# Nanobody substitutions against a Methanobacterium DUF86 domain-containing protein

The target was a DUF86 domain-containing protein from Methanobacterium.

Target sequence: MTSNIFLDHILQSIDLIEDYTKDITKEEFLSTGFIHEPVIRRVKIIGESVKNMPCDFKDKYPEIPWETIANVRDVLESGDCDLDVVWETVKDEIPVLKTEILKINEVKITY

Starting nanobody, numbered sequentially along the chain: DVQLVESGGGLVQPGGSLRLSCAASESLESISPVAWYRQGPGEQRELVAVIFHKGATNYADSVKGRFTISRDNAKNMVYLLMSNLRPEDTAVYYCNRIEREPWGQGTQVTVSS

Predicted complex (target, then binder):
Amino acid sequence: MTSNIFLDHILQSIDLIEDYTKDITKEEFLSTGFIHEPVIRRVKIIGESVKNMPCDFKDKYPEIPWETIANVRDVLESGDCDLDVVWETVKDEIPVLKTEILKINEVKITY
Amino acid sequence: DVQLVESGGGLVQPGGSLRLSCAASESLESISPVAWYRQGPGEQRELVAVIFHKGATNYADSVKGRFTISRDNAKNMVYLLMSNLRPEDTAVYYCNRIEREPWGQGTQVTVSS
């Protein structure tokens, strides 16, 4: 799916984030680098994919929170890693992003 | 609710290998992550390896390249294959769902010439 490589990267990273945080409390996430470090890496990949996605594609789906996700990546890249922000992204933003991406016709066909 | 039982420890010479086993009382498909910890004499318990449901892994720098964590969901088993063992690897090894009570009894690994 060449036209969907960015969506593929986003969905793959979401699947990993869900796997890494399955059955994890916030306290366990905050205190366990073996969990939050790979999660941070996946959030950064999602944000990068959003930034590299063509603007005309993103404009077709204004209900998807593209800017919110891209902004999280920028904050994490600045070197001030706030684990509370990462956790909130995982719990509040990633599920919304997943739900809206799965509504895209091209994604529904290939799922 | 889930019981994790460690086994497979023993006495081994430096450079040797050992495989630890962690048996789960319930299906591992509902359990992720599972980790191996160790506690040396007079030390705090430290995480050495973690494996997630879909097989992704992460390791402490001190064991990277020497230890391999794996899981067999069909058998409800998690394994830690330890290679090129050193005296500093001597510890009681535990498996756990990320610092959740209760901890098992652990399995003693002793690396001594």

All structures and binding changes here came from a structure prediction model, and none was measured.

## Ile31→Val

Ile31→Val in CDR1 tied with the baseline, the starting nanobody, in predicted binding. Ile31 had only grazed target Lys22, and the shorter valine made no consistent contact, so there was apparently little to lose. The baseline stood.

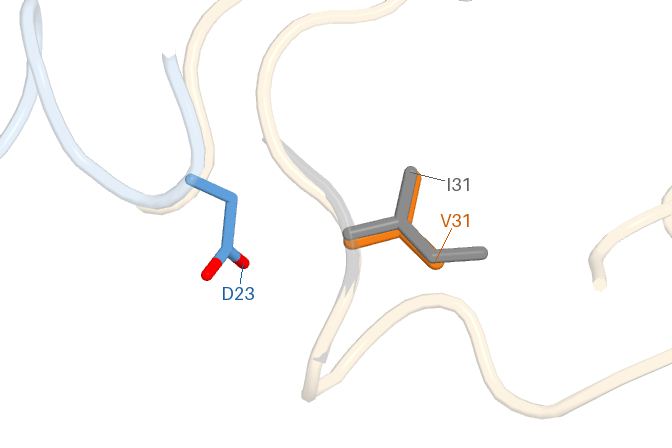
Ile31→Val near target Asp23, with the old side chain in gray, the new one in orange and the target in blue. Each close-up shows one of several predicted models, with close polar atoms joined by dashes; the text follows the consensus of the predictions, so the two can differ.

## Tyr59→Trp

According to the model, Tyr59→Trp in CDR2 likely had no effect on binding. Both rings just brushed target Phe34, so the larger aromatic surface seemed to go unused. Tyr59 stayed.

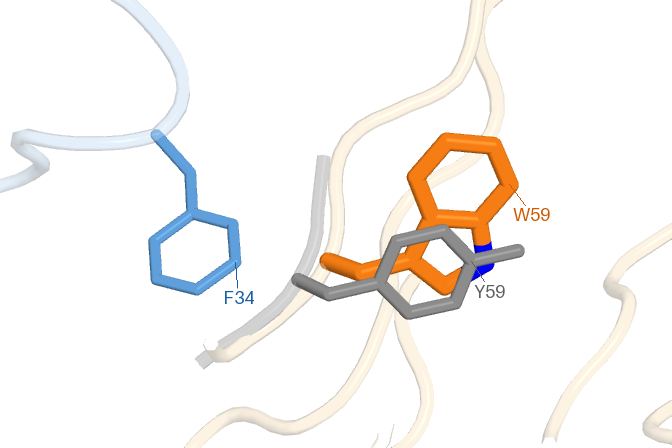
Tyr59→Trp beside target Phe34.

## Lys54→Arg and Arg100→Tyr

The candidate with Lys54→Arg in CDR2 and Arg100→Tyr in CDR3 was dropped, with weaker predicted binding. Arg54 kept the lysine's packing and backbone hydrogen bond with target Asp19, adding a salt bridge to Glu18 and a hydrogen bond to the Asp15 backbone. The pose shifted, and binder Gly55 and Ala56 gained backbone hydrogen bonds to Asp19, while binder Pro33 left target Ile24.

Arg100 had formed a salt bridge with target Glu28 and a hydrogen bond to the Asp23 backbone, and the neutral tyrosine replaced neither. That loss may have outweighed the gains, though the two substitutions were not separated here.

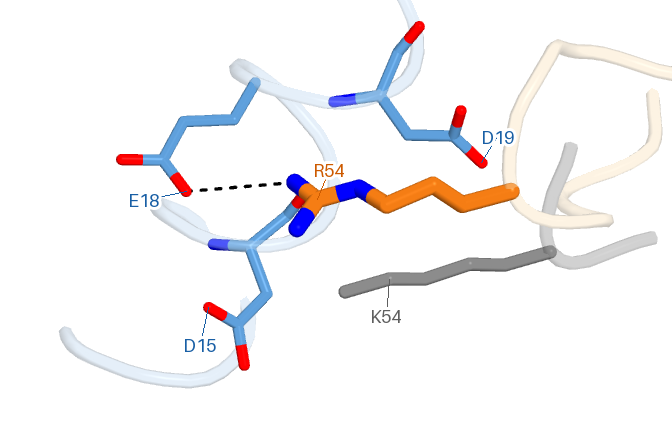
Lys54→Arg with target Asp15, Glu18 and Asp19.

## Glu29→Leu, Ser32→Gly, Lys54→Arg and Arg100→Tyr

With Glu29→Leu and Ser32→Gly in CDR1 added to Lys54→Arg and Arg100→Tyr, the predicted advantage went to the baseline. The CDR1 substitutions removed faint contacts around target Lys22. The new bonds to target Asp15, Glu18 and Asp19 reappeared, and binder Glu99 hydrogen-bonded to target Ser31, but the Arg100 interactions were again missing. Extra polar contacts evidently did not guarantee a better interface, and nothing was retained.

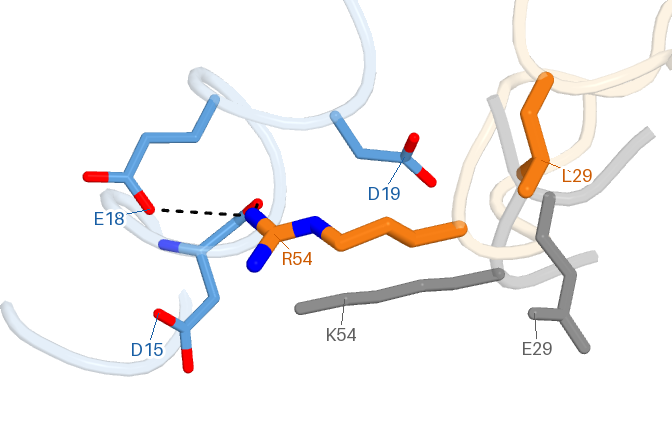
Lys54→Arg and Glu29→Leu, shown with target Asp15, Glu18 and Asp19.

## Ser30→Thr

The model suggested that Ser30→Thr in CDR1 left binding about the same. Either small hydroxyl side chain only skimmed target Lys22 and Asp23, and the added methyl found nothing more. The baseline was unchanged.

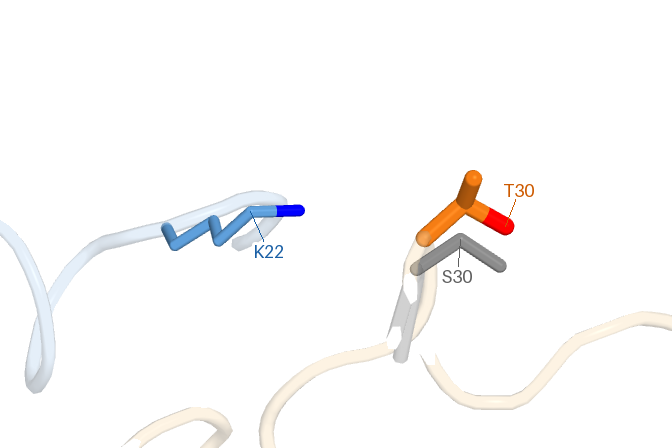
Ser30→Thr near target Lys22.

## Ser30→Phe, Ser32→Gly, Phe52→Trp and Tyr59→Trp

The candidate combining Ser30→Phe, Ser32→Gly, Phe52→Trp and Tyr59→Trp was discarded, its predicted binding far weaker. The model could not place it reliably, leaving no new contacts to interpret. Three of these positions had been peripheral, whereas Phe52 in CDR2 had nestled against target Asp19, Tyr20 and Ile35. A bulkier indole might not have fitted there, but the blame could not be assigned to one substitution.

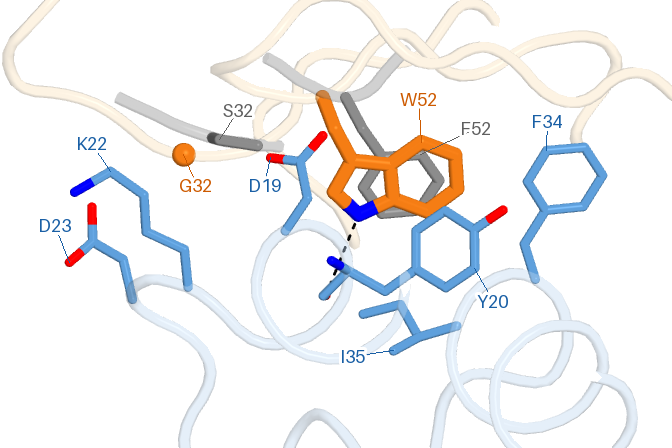
Phe52→Trp and Ser32→Gly with target Asp19, Tyr20, Lys22, Asp23, Phe34 and Ile35.

## Pro33→Val and Arg97→Thr

Pro33→Val in CDR1 with Arg97→Thr in CDR3 drew level with the baseline in predicted binding. Valine loosened the proline's contact with target Ile24, and threonine lost the arginine's slight touch on Asp23. Binder Phe52 also eased away from target Asp19, but binder Ser32 settled against target Lys22 and hydrogen-bonded to its backbone. These changes plausibly cancelled, and neither substitution was taken forward.

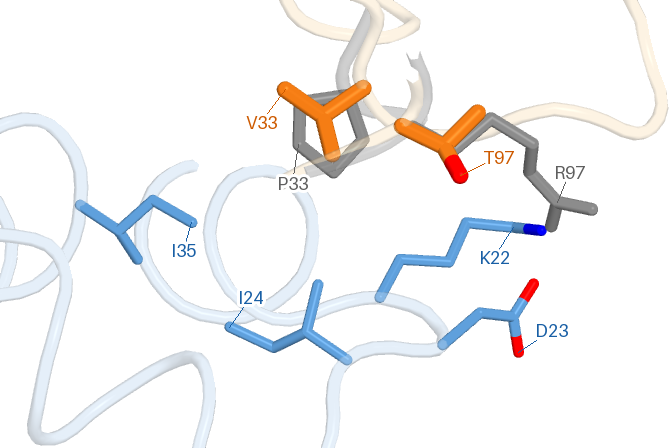
Pro33→Val and Arg97→Thr with target Lys22, Asp23, Ile24 and Ile35.

## Ala56→Pro and Glu99→Lys

By the model's account, Ala56→Pro in CDR2 with Glu99→Lys in CDR3 likely enhanced binding. Ala56 had scarcely reached target Tyr20, whereas the proline ring rested against it, a favorable pairing of aliphatic and aromatic surfaces. Lys99 merely grazed target Ser31, where glutamate had made no lasting contact, though reversing the charge may have suited this acidic surface. Either could have helped, and both entered the baseline.

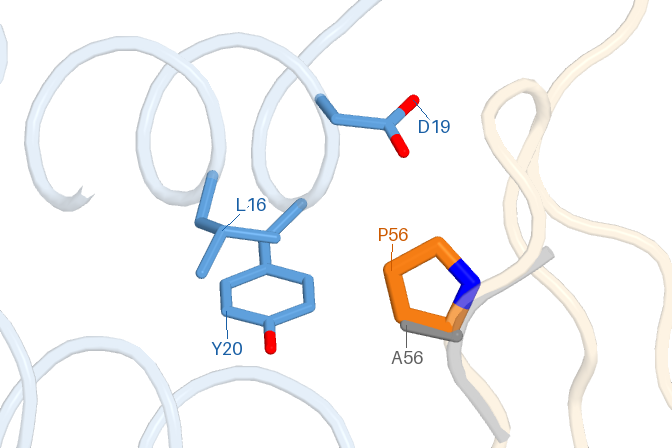
Ala56→Pro with target Leu16, Asp19 and Tyr20.

## Ser30→Asp, Ser32→Gly, Pro33→Val and Arg100→Tyr

The candidate carrying Ser30→Asp, Ser32→Gly, Pro33→Val and Arg100→Tyr was a keeper, predicted to bind better. Asp30 and Gly32 stayed in light contact with target Lys22 and Asp23. Val33 traded firm contact with target Ile24 for glancing ones with Lys22, Ile24 and Ile35, and binder His53 now lay against Lys22. Tyr100 again forfeited the arginine's bonds.

The remodelled CDR1 may have let the neighboring loop seat better, but the contacts only partly explained the gain. All four substitutions went into the baseline.

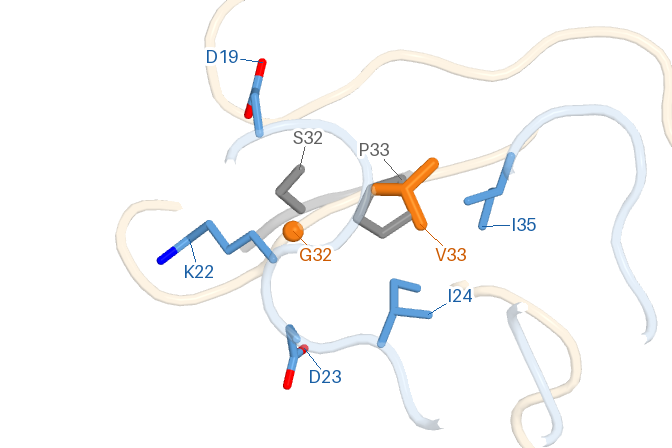
Pro33→Val and Ser32→Gly with target Asp19, Lys22, Asp23, Ile24 and Ile35.

## Asn58→Val

Asn58→Val in CDR2 lost to the baseline in predicted binding. Asparagine had both leaned on target Phe34 and hydrogen-bonded to its backbone. Valine preserved the packing but had no polar group to offer, which probably accounted for the decline. Asn58 remained.

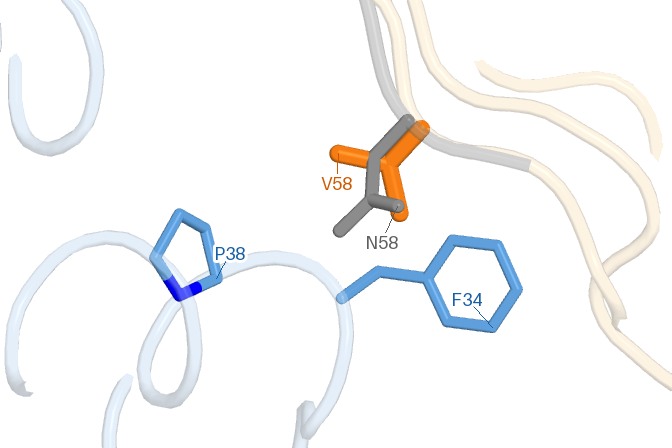
Asn58→Val with target Phe34 and Pro38.

## Lys54→His

The model indicated that Lys54→His greatly diminished binding. Histidine retained the packing and backbone hydrogen bond with target Asp19 and even added another hydrogen bond to it, so the contacts did not explain the fall. Replacing a flexible cation with a mostly neutral ring beside acidic residues was one possible cause. Lys54 was kept.

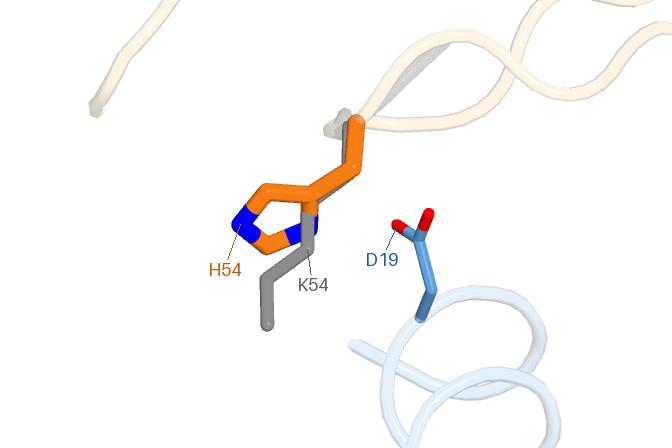
Lys54→His against target Asp19.

## Lys99→Ile

The Lys99→Ile candidate was set aside, with poorer predicted binding. Lysine had lightly touched target Ser31 and Thr32, while isoleucine pressed against Asp23, Ile24 and Glu28. Despite the closer contact, exchanging a positive charge for a hydrocarbon next to two carboxylates may have been unfavorable.

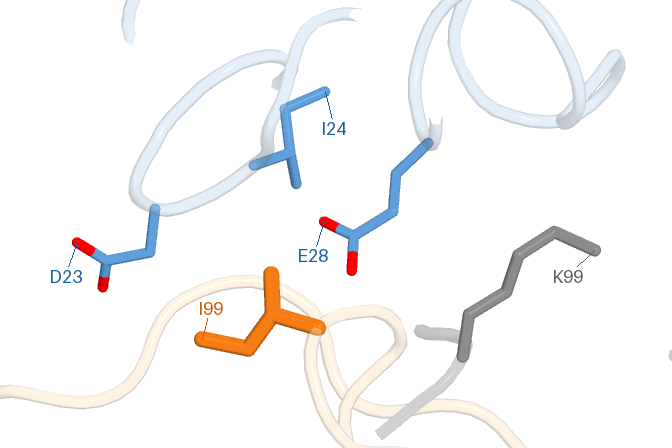
Lys99→Ile with target Asp23, Ile24 and Glu28, the old binder laid onto the new pose.

## Ile31→Ala and Gly32→Lys

Against Ile31→Ala with Gly32→Lys, the baseline held a large predicted advantage and was retained. Both original residues had skirted target Lys22 and Asp23, and the candidate yielded no trustworthy binding geometry. A long lysine might have crowded that loop or disturbed a conformation permitted by glycine, although the loss of Ile31 could also have mattered.

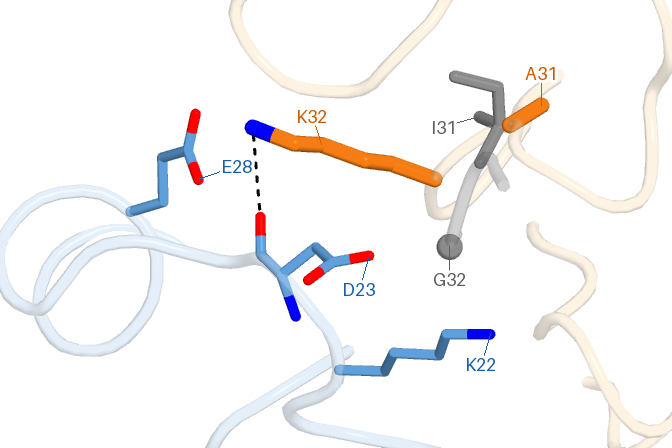
Gly32→Lys and Ile31→Ala with target Lys22, Asp23 and Glu28.

## Asp30→Tyr and Phe52→Val

In the model's view, Asp30→Tyr with Phe52→Val likely weakened binding severely. Tyr30 remained as marginal as the aspartate. Val52 still met target Asp19 and Tyr20 but no longer reached Ile35. Binder Val33 closed on target Tyr20 and Ile35, and binder Lys54 on target Leu16, yet His53 and Lys54 both lost their backbone hydrogen bonds to Asp19, and His53 left Lys22. Removing the phenyl ring seemed the likelier cause, perhaps by unseating CDR2. Neither substitution survived.

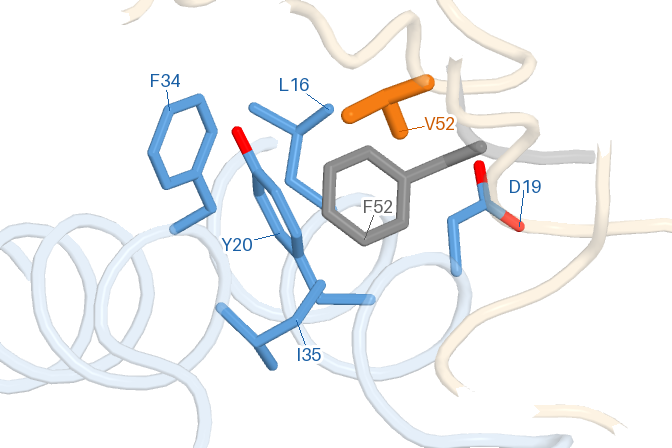
Phe52→Val with target Leu16, Asp19, Tyr20, Phe34 and Ile35.

## Tyr100→Arg

The Tyr100→Arg candidate became the baseline, with stronger predicted binding. Tyrosine had found no stable partner, whereas arginine restored the salt bridge to target Glu28 and the hydrogen bond to the Asp23 backbone, both natural roles for a guanidinium group. This single reversion suggested that the earlier four-substitution gain had come despite Tyr100.

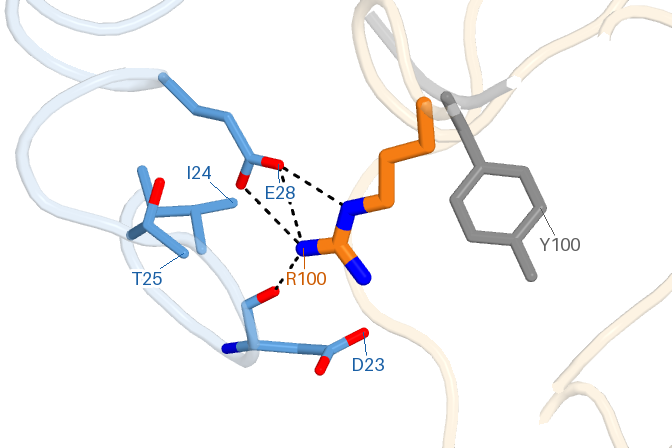
Tyr100→Arg with target Asp23, Ile24, Thr25 and Glu28.

## Phe52→Met and Ile98→Thr

Phe52→Met with Ile98→Thr fell far behind the baseline in predicted binding. Methionine held target Tyr20 and Ile35 but released Asp19. In CDR3, Thr98 gained a hydrogen bond to target Glu28 while giving up the isoleucine's packing against Thr32 and Ile35. Binder Val33 moved against Ile35, but Pro56 left target Tyr20 and Asn58 lost its hydrogen bond to Phe34. Both substitutions plausibly eroded the hydrophobic center, and neither was adopted.

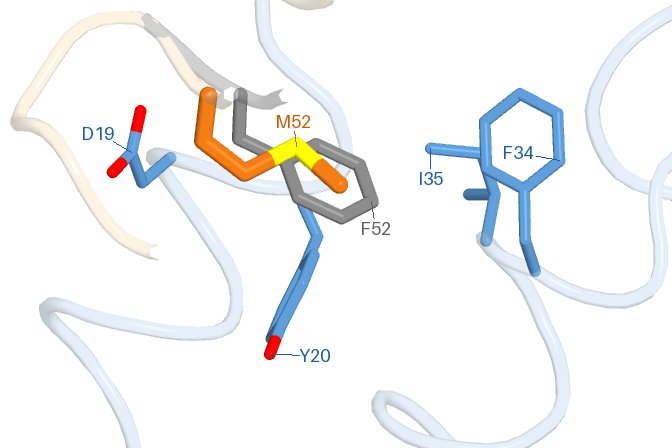
Phe52→Met with target Asp19, Tyr20, Phe34 and Ile35.

## The final design and what the target favored

The best design was the Tyr100→Arg candidate, which differed from the start by Ser30→Asp, Ser32→Gly, Pro33→Val, Ala56→Pro and Glu99→Lys. Its interface was confidently modelled, and its predicted binding was far better than the starting nanobody's.

Final sequence: DVQLVESGGGLVQPGGSLRLSCAASESLEDIGVVAWYRQGPGEQRELVAVIFHKGPTNYADSVKGRFTISRDNAKNMVYLLMSNLRPEDTAVYYCNRIKREPWGQGTQVTVSS

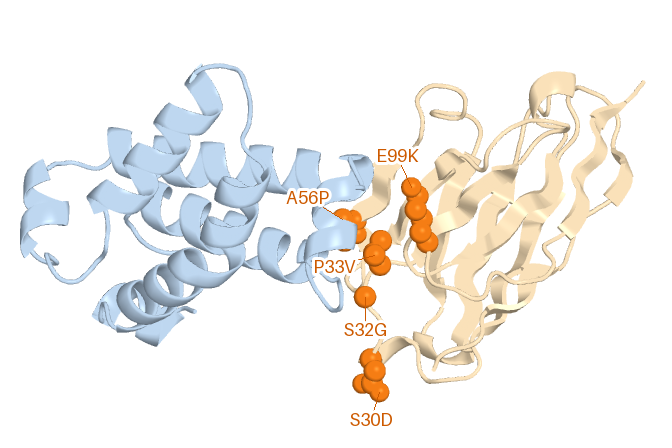
The final complex, with the target in pale blue, the binder in pale orange and the side chains that differ from the start as orange spheres.

The predictions favored nonpolar cover for the target's helical Tyr20, Phe34 and Ile35. Binder Phe52 spanned Tyr20 and Ile35, Pro56 rested on Tyr20, Ile98 reached Thr32 and Ile35, and framework Leu47 joined Val50 against Phe34. Position 58 did better with an amide that could also bond to the Phe34 backbone.

Around that center, the model preferred positive charges and hydrogen bonds facing the target's acids. Binder Arg100 paired with Glu28 and Arg97 with Asp23, Gly32 made a backbone hydrogen bond to Asp23, and His53 and Lys54 made backbone hydrogen bonds to Asp19. Conservative substitutions at peripheral binder positions 30, 31 and 59 made little difference.

The predictions argued against His54, Val58, Ile99 and Tyr100, each compared directly with the final residue. They also cautioned against replacing Phe52, shrinking Ile98 or putting a long side chain at position 32, although those changes were only tested in combinations.